The chemical problem at this site on the Tox-REase-3 domain-containing protein from Kutzneria sp. was one of mixed surfaces. An exposed strand edge offered backbone hydrogen bonds, while beside it lay a nonpolar patch between strand and helix, bordered by charged side chains. A 91-residue minibinder was edited against this site, each replacement being made in the current lead and compared with it. All structures and binding effects here were computed, not measured, and may be mistaken.

Target sequence: MGNLVKVNKPDADADKLAERIGGESRMKFENDPAGKEYDTITDRYVAETKPANFTLNKDWRRQAKAVFDMAVKTGRTPYFHFEGPPGPGVLEALKRYAERYAIEPVIDLEPLG

Starting binder: MSRLDRELADVQARVRAARSEAEIARARERLRRIARRYGVSVFQFRSPSGRGFGVLFPGDAEEPVYLSPDSDPLPQLLRAFRRAVRRARAR

The predicted pose of the binder on its target:
């Protein structure tokens, strides 16, 4: 997948997540043909954060899948943060991806502040 | 105290006493075996601290329960598990 490259877009929540778990905010992998951007990448995690009152949607399902896929490809663990309890079906979707990829994610429900 | 209550209390006691990730993993597996015996589906995942694990019972729209040495999650775990058993029997 190549080196990590910084994405030059403002994202205060991604920055706060990087502070919590270590690593770099707003990153992508240089040679990823899909060019996916991630809120935080650490040595251990491919991570994403969602705001309070987040609800399930198709774009998020794609993003969650990409997080799992890249974590497995790069020997990392998927890390999902939610600022507040996510809407119905979100955690069950994570369960289905965890089963598909045979990896247990971190799920972090503590507000960033 | 029911057999289920004693078994779940034992899982939490093992998490509280754990000194390694391996001991946490064994407690996680113990809970999986209990859930299987009661016909209850369970989703387990890692906690942010790494000193415990989280549990969600599918079909329950409620928050997950985190088993941790730094809290007393047993009442929440018992309520969630009992609800899951009742749902499984009502089908």
């Amino acid at each position: 997948m190549g080196n990590l490259v910084k994405v030059n877009k403002p994202d205060a929540d991604a920055d706060k997540l990087a502070e919590r778990i270590g690593g770099e905010s707003r990153m992508k992998f240089e040679n990823d043909p899909a060019g996916k951007e991630y809120d935080t990448i650490t040595d251990r995690y491919v991570a994403e954060t969602k705001p309070a009152n987040f609800t399930l949607n198709k774009d998020w399902r794609r993003q969650a899948k990409a997080v799992f896929d890249m974590a497995v490809k790069t020997g990392r663990t998927p890390y999902f943060h939610f600022e507040g309890p996510p809407g119905p079906g979100v955690l069950e979707a994570l369960k289905r991806y965890a089963e598909r990829y045979a990896i247990e994610p971190v799920i972090d429900l503590e507000p960033l502040g | 105290m029911s057999r289920l209550d004693r078994e779940l209390a034992d899982v939490q006691a093992r998490v509280r006493a754990a000194r390694s990730e391996a001991e946490i993993a064994r407690a996680r597996e113990r809970l999986r075996r209990i859930a299987r015996r009661y016909g209850v589906s369970v989703f387990q995942f890692r906690s942010p601290s790494g000193r415990g694990f989280g549990v969600l019972f599918p079909g329950d729209a409620e928050e997950p329960v985190y088993l941790s040495p730094d809290s007393d999650p047993l009442p929440q775990l018992l309520r969630a598990f009992r609800r899951a058993v009742r749902r499984a029997r009502a089908r």

### Candidate 1: p.Phe43Glu

With p.Phe43Glu, computed binding went down sharply. Phe43, on the binder's first strand, had rested against target Leu94, Lys95, Ala98, Pro105 and Ile107, bridging helix and strand. The glutamate variant could not be placed reliably, probably because burying a carboxylate in a mostly nonpolar patch is costly.

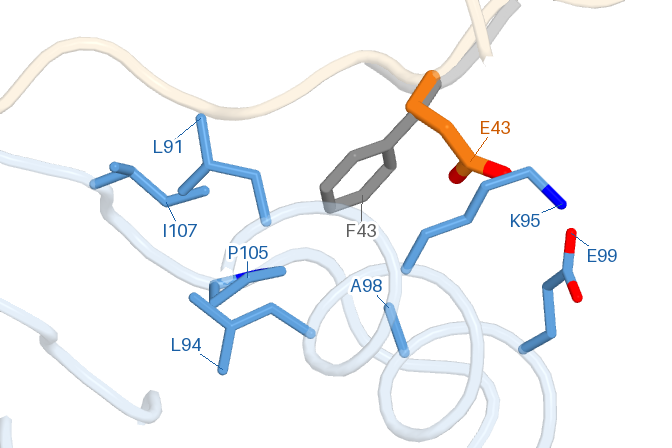
Binder p.Phe43Glu overlaid on the earlier pose, with the old side chain gray, the new one orange and target residues, including Leu94, Lys95 and Ile107, blue. Here and below, any dashes link polar atoms that lie close in one sampled model; the text goes by what most predictions agree on, which may be fewer bonds.

### Candidate 2: p.Phe43Leu

The p.Phe43Leu candidate ranked worse. Leucine kept target Lys95 and Ile107 but no longer reached Leu94, Ala98 or Pro105. The binder shifted, gaining hydrogen bonds through Ser41 and Gln44 while its Arg32 lost a salt bridge to target Glu104. Hydrophobicity without the ring's reach was apparently insufficient.

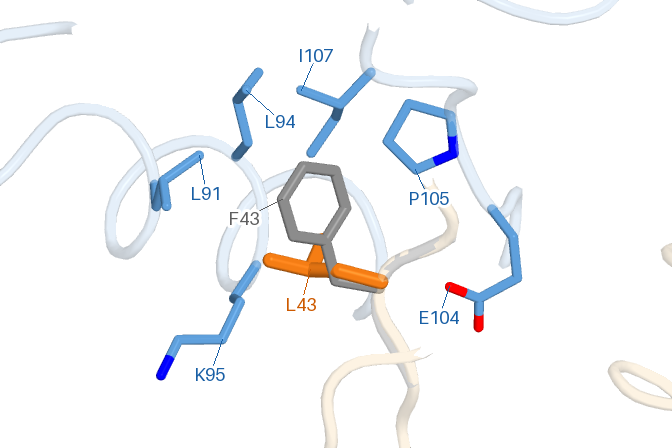
The p.Phe43Leu site near target Lys95 and Ile107, with the old binder superimposed on the new pose.

### Candidate 3: p.Phe43Tyr

Predicted affinity decreased greatly with p.Phe43Tyr, and no dependable binding mode emerged. Tyrosine only adds a hydroxyl to the ring, so the patch around target Leu94 and Ala98 may have lacked the room or a hydrogen-bond partner for it.

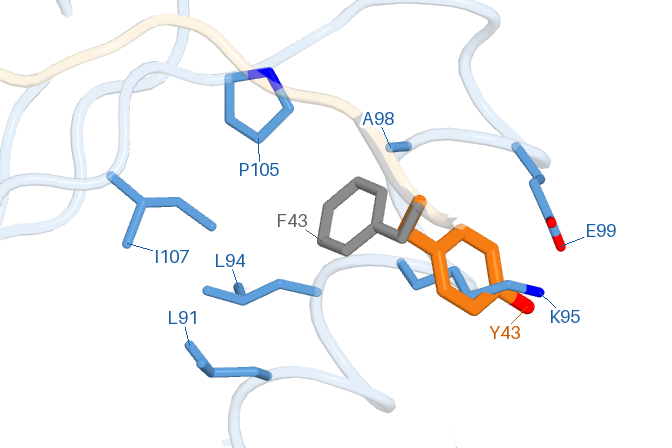
Binder p.Phe43Tyr overlaid on the earlier pose, among target Leu94, Ala98 and Pro105.

### Candidate 4: p.Pro48Ile

The loop replacement p.Pro48Ile was predicted to be strongly deleterious. Binder Pro48 had lain against target Val106 and Asp108, whereas the isoleucine variant had no well-defined placement. Proline's ring restricts the backbone and may have held this loop in a useful shape.

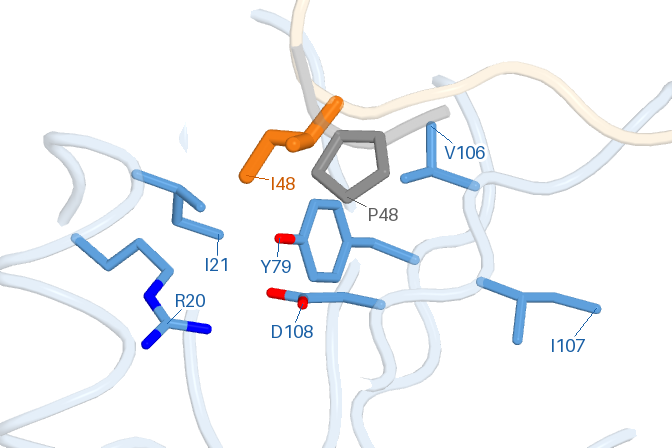
Binder p.Pro48Ile beside target Tyr79, Val106 and Asp108.

### Candidate 5: p.Phe45Tyr

The design carrying p.Phe45Tyr ranked far worse. Phe45, also on the binder's first strand, had covered target Pro105 and Ile107, and with tyrosine the complex became uncertain. Neither of those target side chains can hydrogen-bond to a hydroxyl, which could explain the penalty.

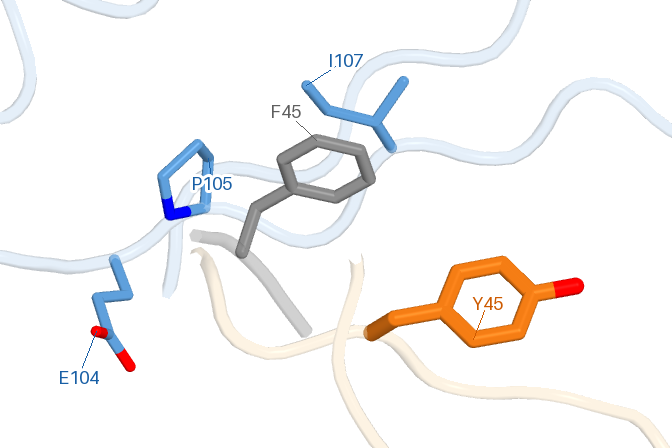
Binder p.Phe45Tyr superimposed on the earlier pose, near target Pro105 and Ile107.

### Candidate 6: p.Phe45Asp

Computed binding went far down with p.Phe45Asp, and no trustworthy pose remained. Aspartate is short, charged and a poor strand former, so it probably could not replace the ring over target Pro105 and Ile107.

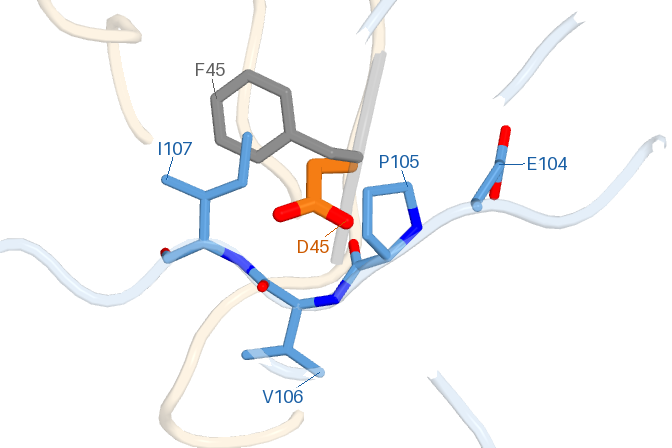
Binder p.Phe45Asp overlaid on the earlier pose, alongside target Glu104 through Ile107.

### Candidate 7: p.Pro58Phe

With p.Pro58Phe, predicted affinity increased, and this candidate became the current lead. Proline in this binder loop had touched only target Lys95, while phenylalanine also reached Glu92. Lysine and glutamate have nonpolar stems beneath their charged tips, and the broad ring plausibly covered more of that surface on the target helix.

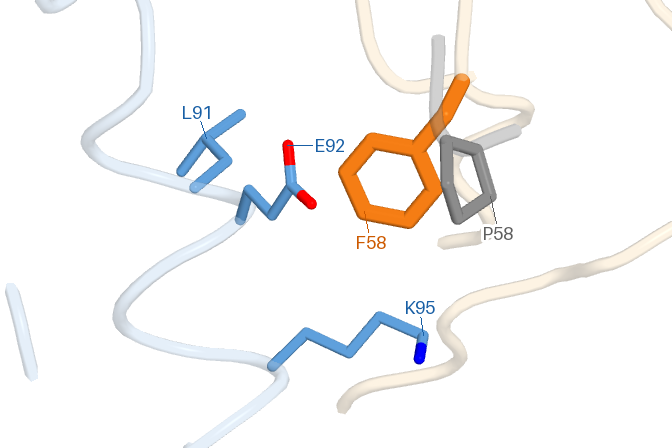
Binder p.Pro58Phe with target Leu91, Glu92 and Lys95.

### Candidate 8: p.Arg46Glu

The p.Arg46Glu replacement ranked far worse than the new lead. There, Arg46 on the binder's first strand had paired its backbone with target Pro105 and Ile107 and hydrogen-bonded to the backbone of Glu104. Glutamate kept only the Pro105 bond and contact with Val106. Its carboxylate cannot donate a hydrogen bond and may also have been repelled by Glu104.

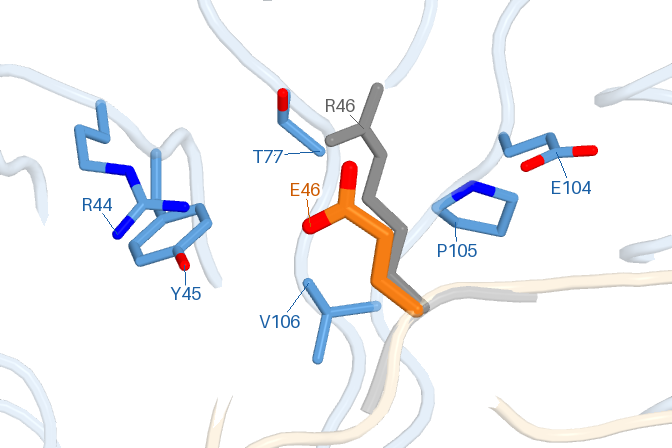
Binder p.Arg46Glu near target Arg44, Glu104, Pro105 and Val106.

### Candidate 9: p.Phe45Tyr

Retested alongside Phe58, p.Phe45Tyr greatly decreased predicted affinity. The binder moved, putting the ring against target Ile107 and Leu109 and away from Pro105. Binder Gln44 gained a backbone bond to Ile107, but binder Arg28 lost its salt bridge to target Glu104, and Arg46 its hydrogen bonds to Glu104 and Pro105. Accommodating the hydroxyl seemed to disturb the strand pairing.

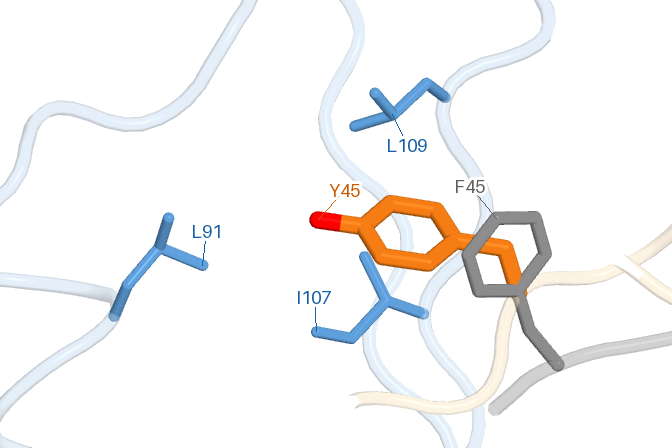
The p.Phe45Tyr site near target Leu91, Ile107 and Leu109, with the old binder overlaid on the new pose.

### Candidate 10: p.Phe43Arg

The p.Phe43Arg replacement was predicted to be highly deleterious, leaving no credible docking arrangement. As with glutamate, a charged group seemed ill suited to the patch that phenylalanine had filled between target Leu94 and Ile107.

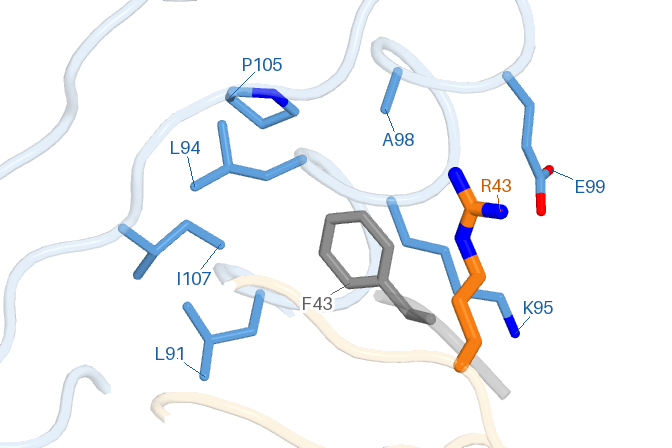
Binder p.Phe43Arg among target Leu94, Lys95, Ala98 and Ile107.

### Candidate 11: p.Phe43Leu

In the Phe58 lead, p.Phe43Leu sent computed binding steeply down. Leucine again reached only target Lys95 and Ile107, and the binder repositioned. Its Arg46 and Tyr66 lost their hydrogen bonds to the target backbone at Glu104 and Ile107, respectively, suggesting that the ring had helped align other contacts.

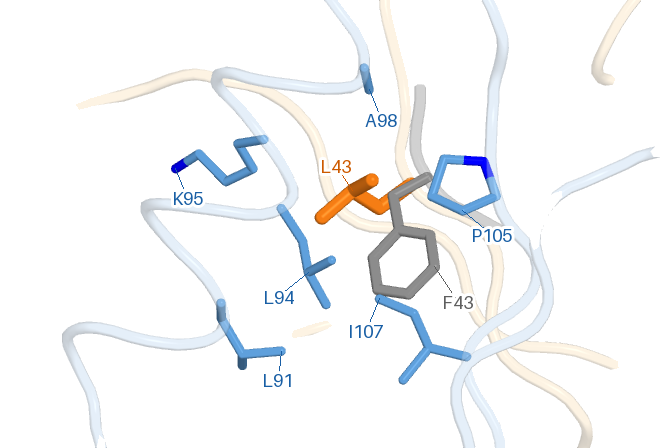
The p.Phe43Leu site near target Leu94, Lys95 and Ile107, with the old binder fitted onto the new pose.

### Candidate 12: p.Leu56Asn

On the binder's second strand, p.Leu56Asn ranked far worse. Leu56 had sat against target Leu91, which asparagine only grazed. In the altered pose, binder Gln44 picked up target Glu104 and Val106, while binder Arg46 lost its hydrogen bonds to Glu104 and Pro105. A small polar amide was probably poor cover for a leucine.

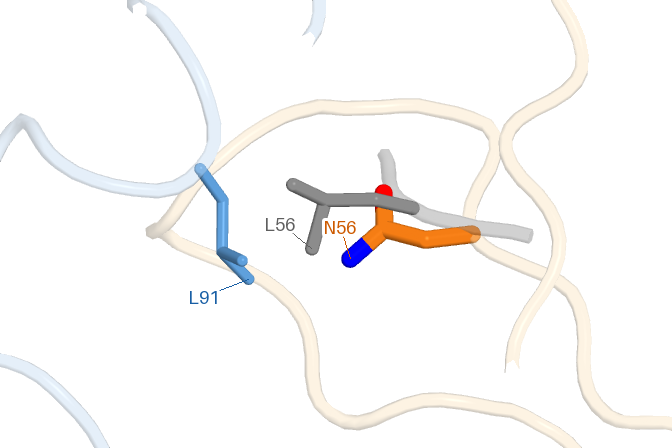
Binder p.Leu56Asn opposite target Leu91.

### Candidate 13: p.Arg46Gln

Computed binding went up with p.Arg46Gln, which joined Phe58 in the current lead. Glutamine no longer leaned on target Glu104 but kept the hydrogen bond to its backbone, along with the pairing to Pro105 and Ile107. Unlike glutamate, its amide can donate hydrogen bonds. Removing positive charge may also have helped, since Arg46 had been near target Arg44 in the starting design, although that approach was not seen in the Phe58 lead.

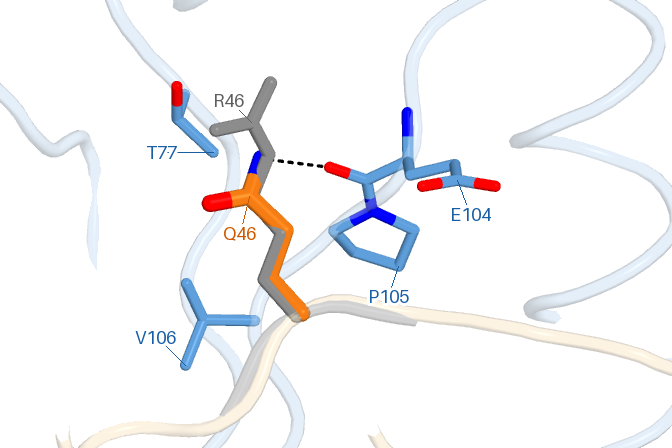
Binder p.Arg46Gln with target Thr77, Glu104, Pro105 and Val106.

### Candidate 14: p.Pro48Gln

A large decrease in predicted affinity followed p.Pro48Gln. Glutamine kept target Asp108 but lost Val106. Elsewhere, binder Phe43, Pro64 and Tyr66 each gave up an interaction, which a new salt bridge from binder Glu21 to target Arg44 evidently did not offset. As with isoleucine, losing proline's shape and rigidity was a plausible cause.

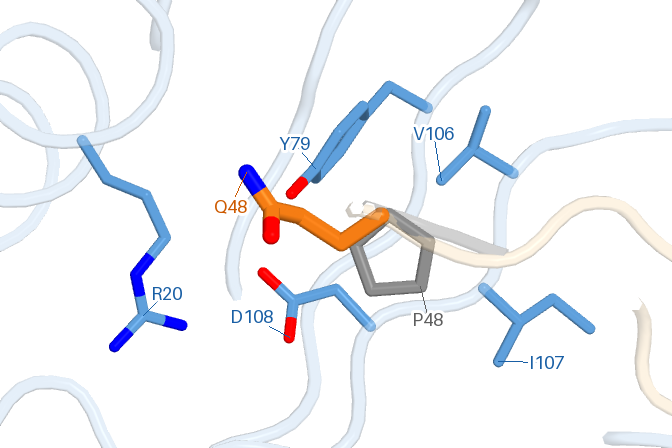
Binder p.Pro48Gln next to target Val106 and Asp108.

### Candidate 15: p.Phe43Leu

With Phe58 and Gln46 both present, p.Phe43Leu ranked far worse, and this time the binder could not be positioned with confidence. Those replacements apparently did not compensate for removing the ring that spanned the target's helix and strand.

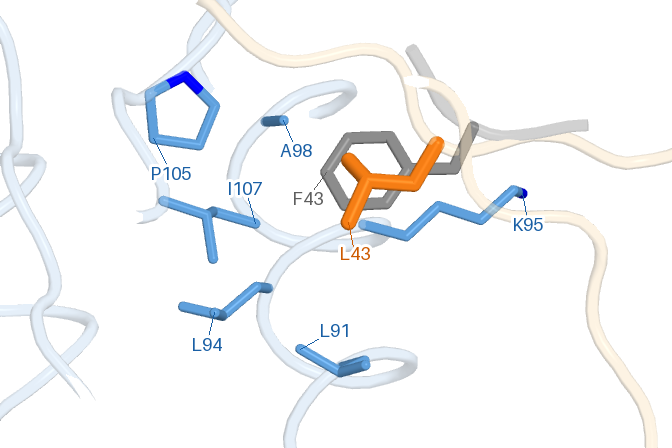
Binder p.Phe43Leu amid target Leu94, Ala98, Pro105 and Ile107.

### Candidate 16: p.Val42Gln

The first-strand replacement p.Val42Gln was predicted to be severely deleterious. Binder Val42 had only brushed target Lys95, yet glutamine yielded no reliable complex. The contacts did not explain this, though valine favors strands and may have supported the binder's own fold.

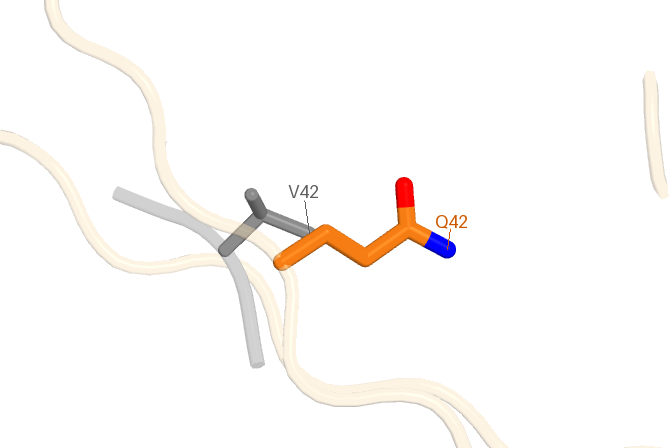
Binder p.Val42Gln, with no target residue near enough to be drawn.

### Candidate 17: p.Ser41Thr

For p.Ser41Thr, computed binding went down markedly. In this binder loop, serine and threonine alike made only glancing contact with target Lys95. Binder Phe43 lost touch with target Ala98, so the added methyl may have nudged the ring, but that hardly accounted for so large an effect.

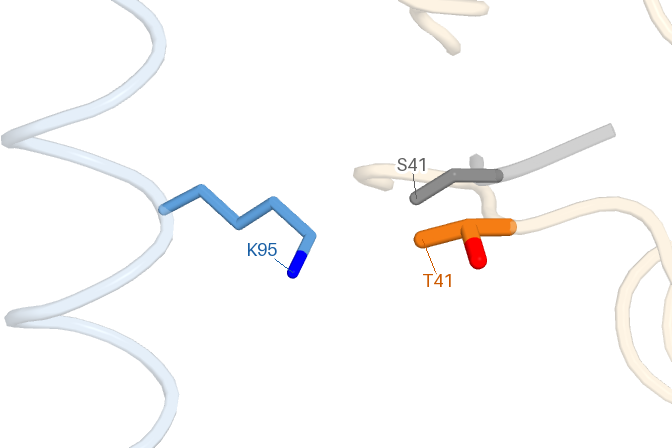
Binder p.Ser41Thr near target Lys95.

### Candidate 18: p.Arg28Ser

Predicted affinity decreased steeply with p.Arg28Ser. Arg28, on the binder's second helix, had formed a salt bridge with target Glu104, and the serine variant's placement was uncertain. Short, neutral serine presumably could not maintain that link.

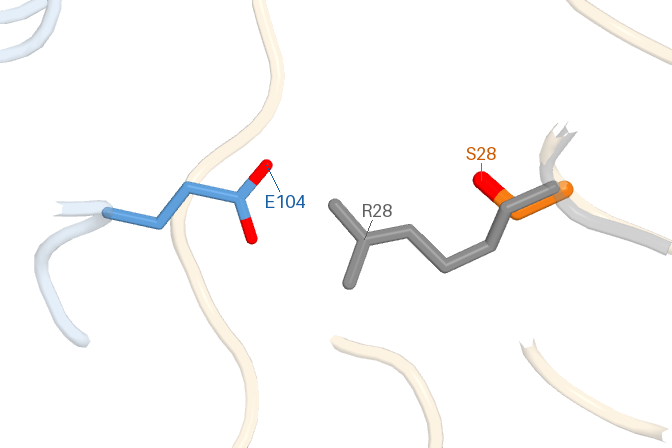
Binder p.Arg28Ser overlaid on the earlier pose, with target Glu104.

### Candidate 19: p.Leu56Tyr

The p.Leu56Tyr replacement was predicted to be beneficial and was kept. Tyrosine preserved the contact with target Leu91 and extended to Pro88. Binder Glu63 also met target Pro85, and binder Tyr66 regained contact with target Leu109. Aromatic rings sit well against proline, and wider coverage of the helix would fit both this gain and the loss with asparagine.

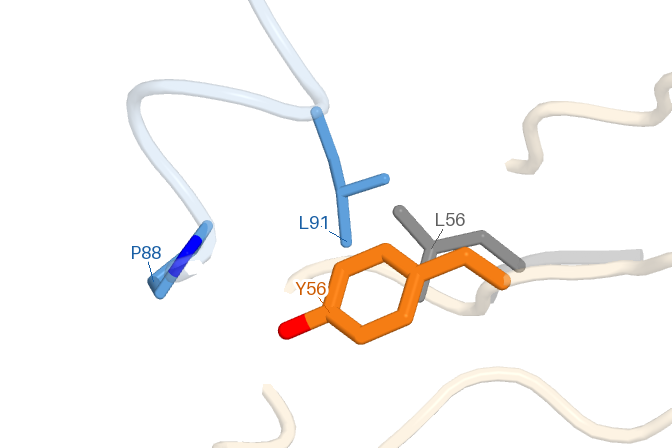
Binder p.Leu56Tyr with target Pro88 and Leu91.

### The resulting design

The best design carried p.Arg46Gln + p.Leu56Tyr + p.Pro58Phe. It ranked far better than the start, and its interface was predicted with confidence.

Final binder: MSRLDRELADVQARVRAARSEAEIARARERLRRIARRYGVSVFQFQSPSGRGFGVYFFGDAEEPVYLSPDSDPLPQLLRAFRRAVRRARAR

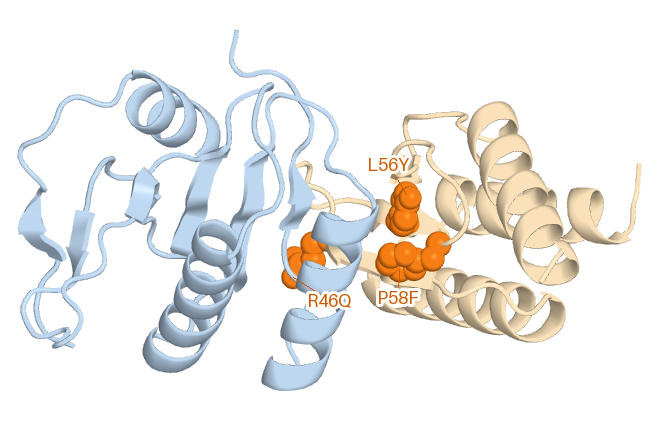
The whole final complex, with the target pale blue, the binder pale orange and side chains that differ from the start shown as orange spheres.

The predictions favored a binder strand paired with the target backbone at Pro105 and Ile107, with phenylalanines at binder positions 43 and 45 covering the adjacent nonpolar surface. Position 46 did best with a neutral hydrogen-bond donor and position 48 with proline. Binder Arg28 and Arg32 supplied positive charge opposite target Glu104, though only Arg28 was tested. Along the target helix from Pro88 to Lys95, larger aromatic side chains, tyrosine at binder position 56 and phenylalanine at 58, increased predicted affinity.

The predictions disfavored charges or hydroxyls at binder positions 43 and 45, the smaller leucine at 43, an acid at 46, a small polar residue at 56, and loss of Pro48 or Arg28. They also favored leaving binder Ser41 and Val42 alone, however little those residues touched the target.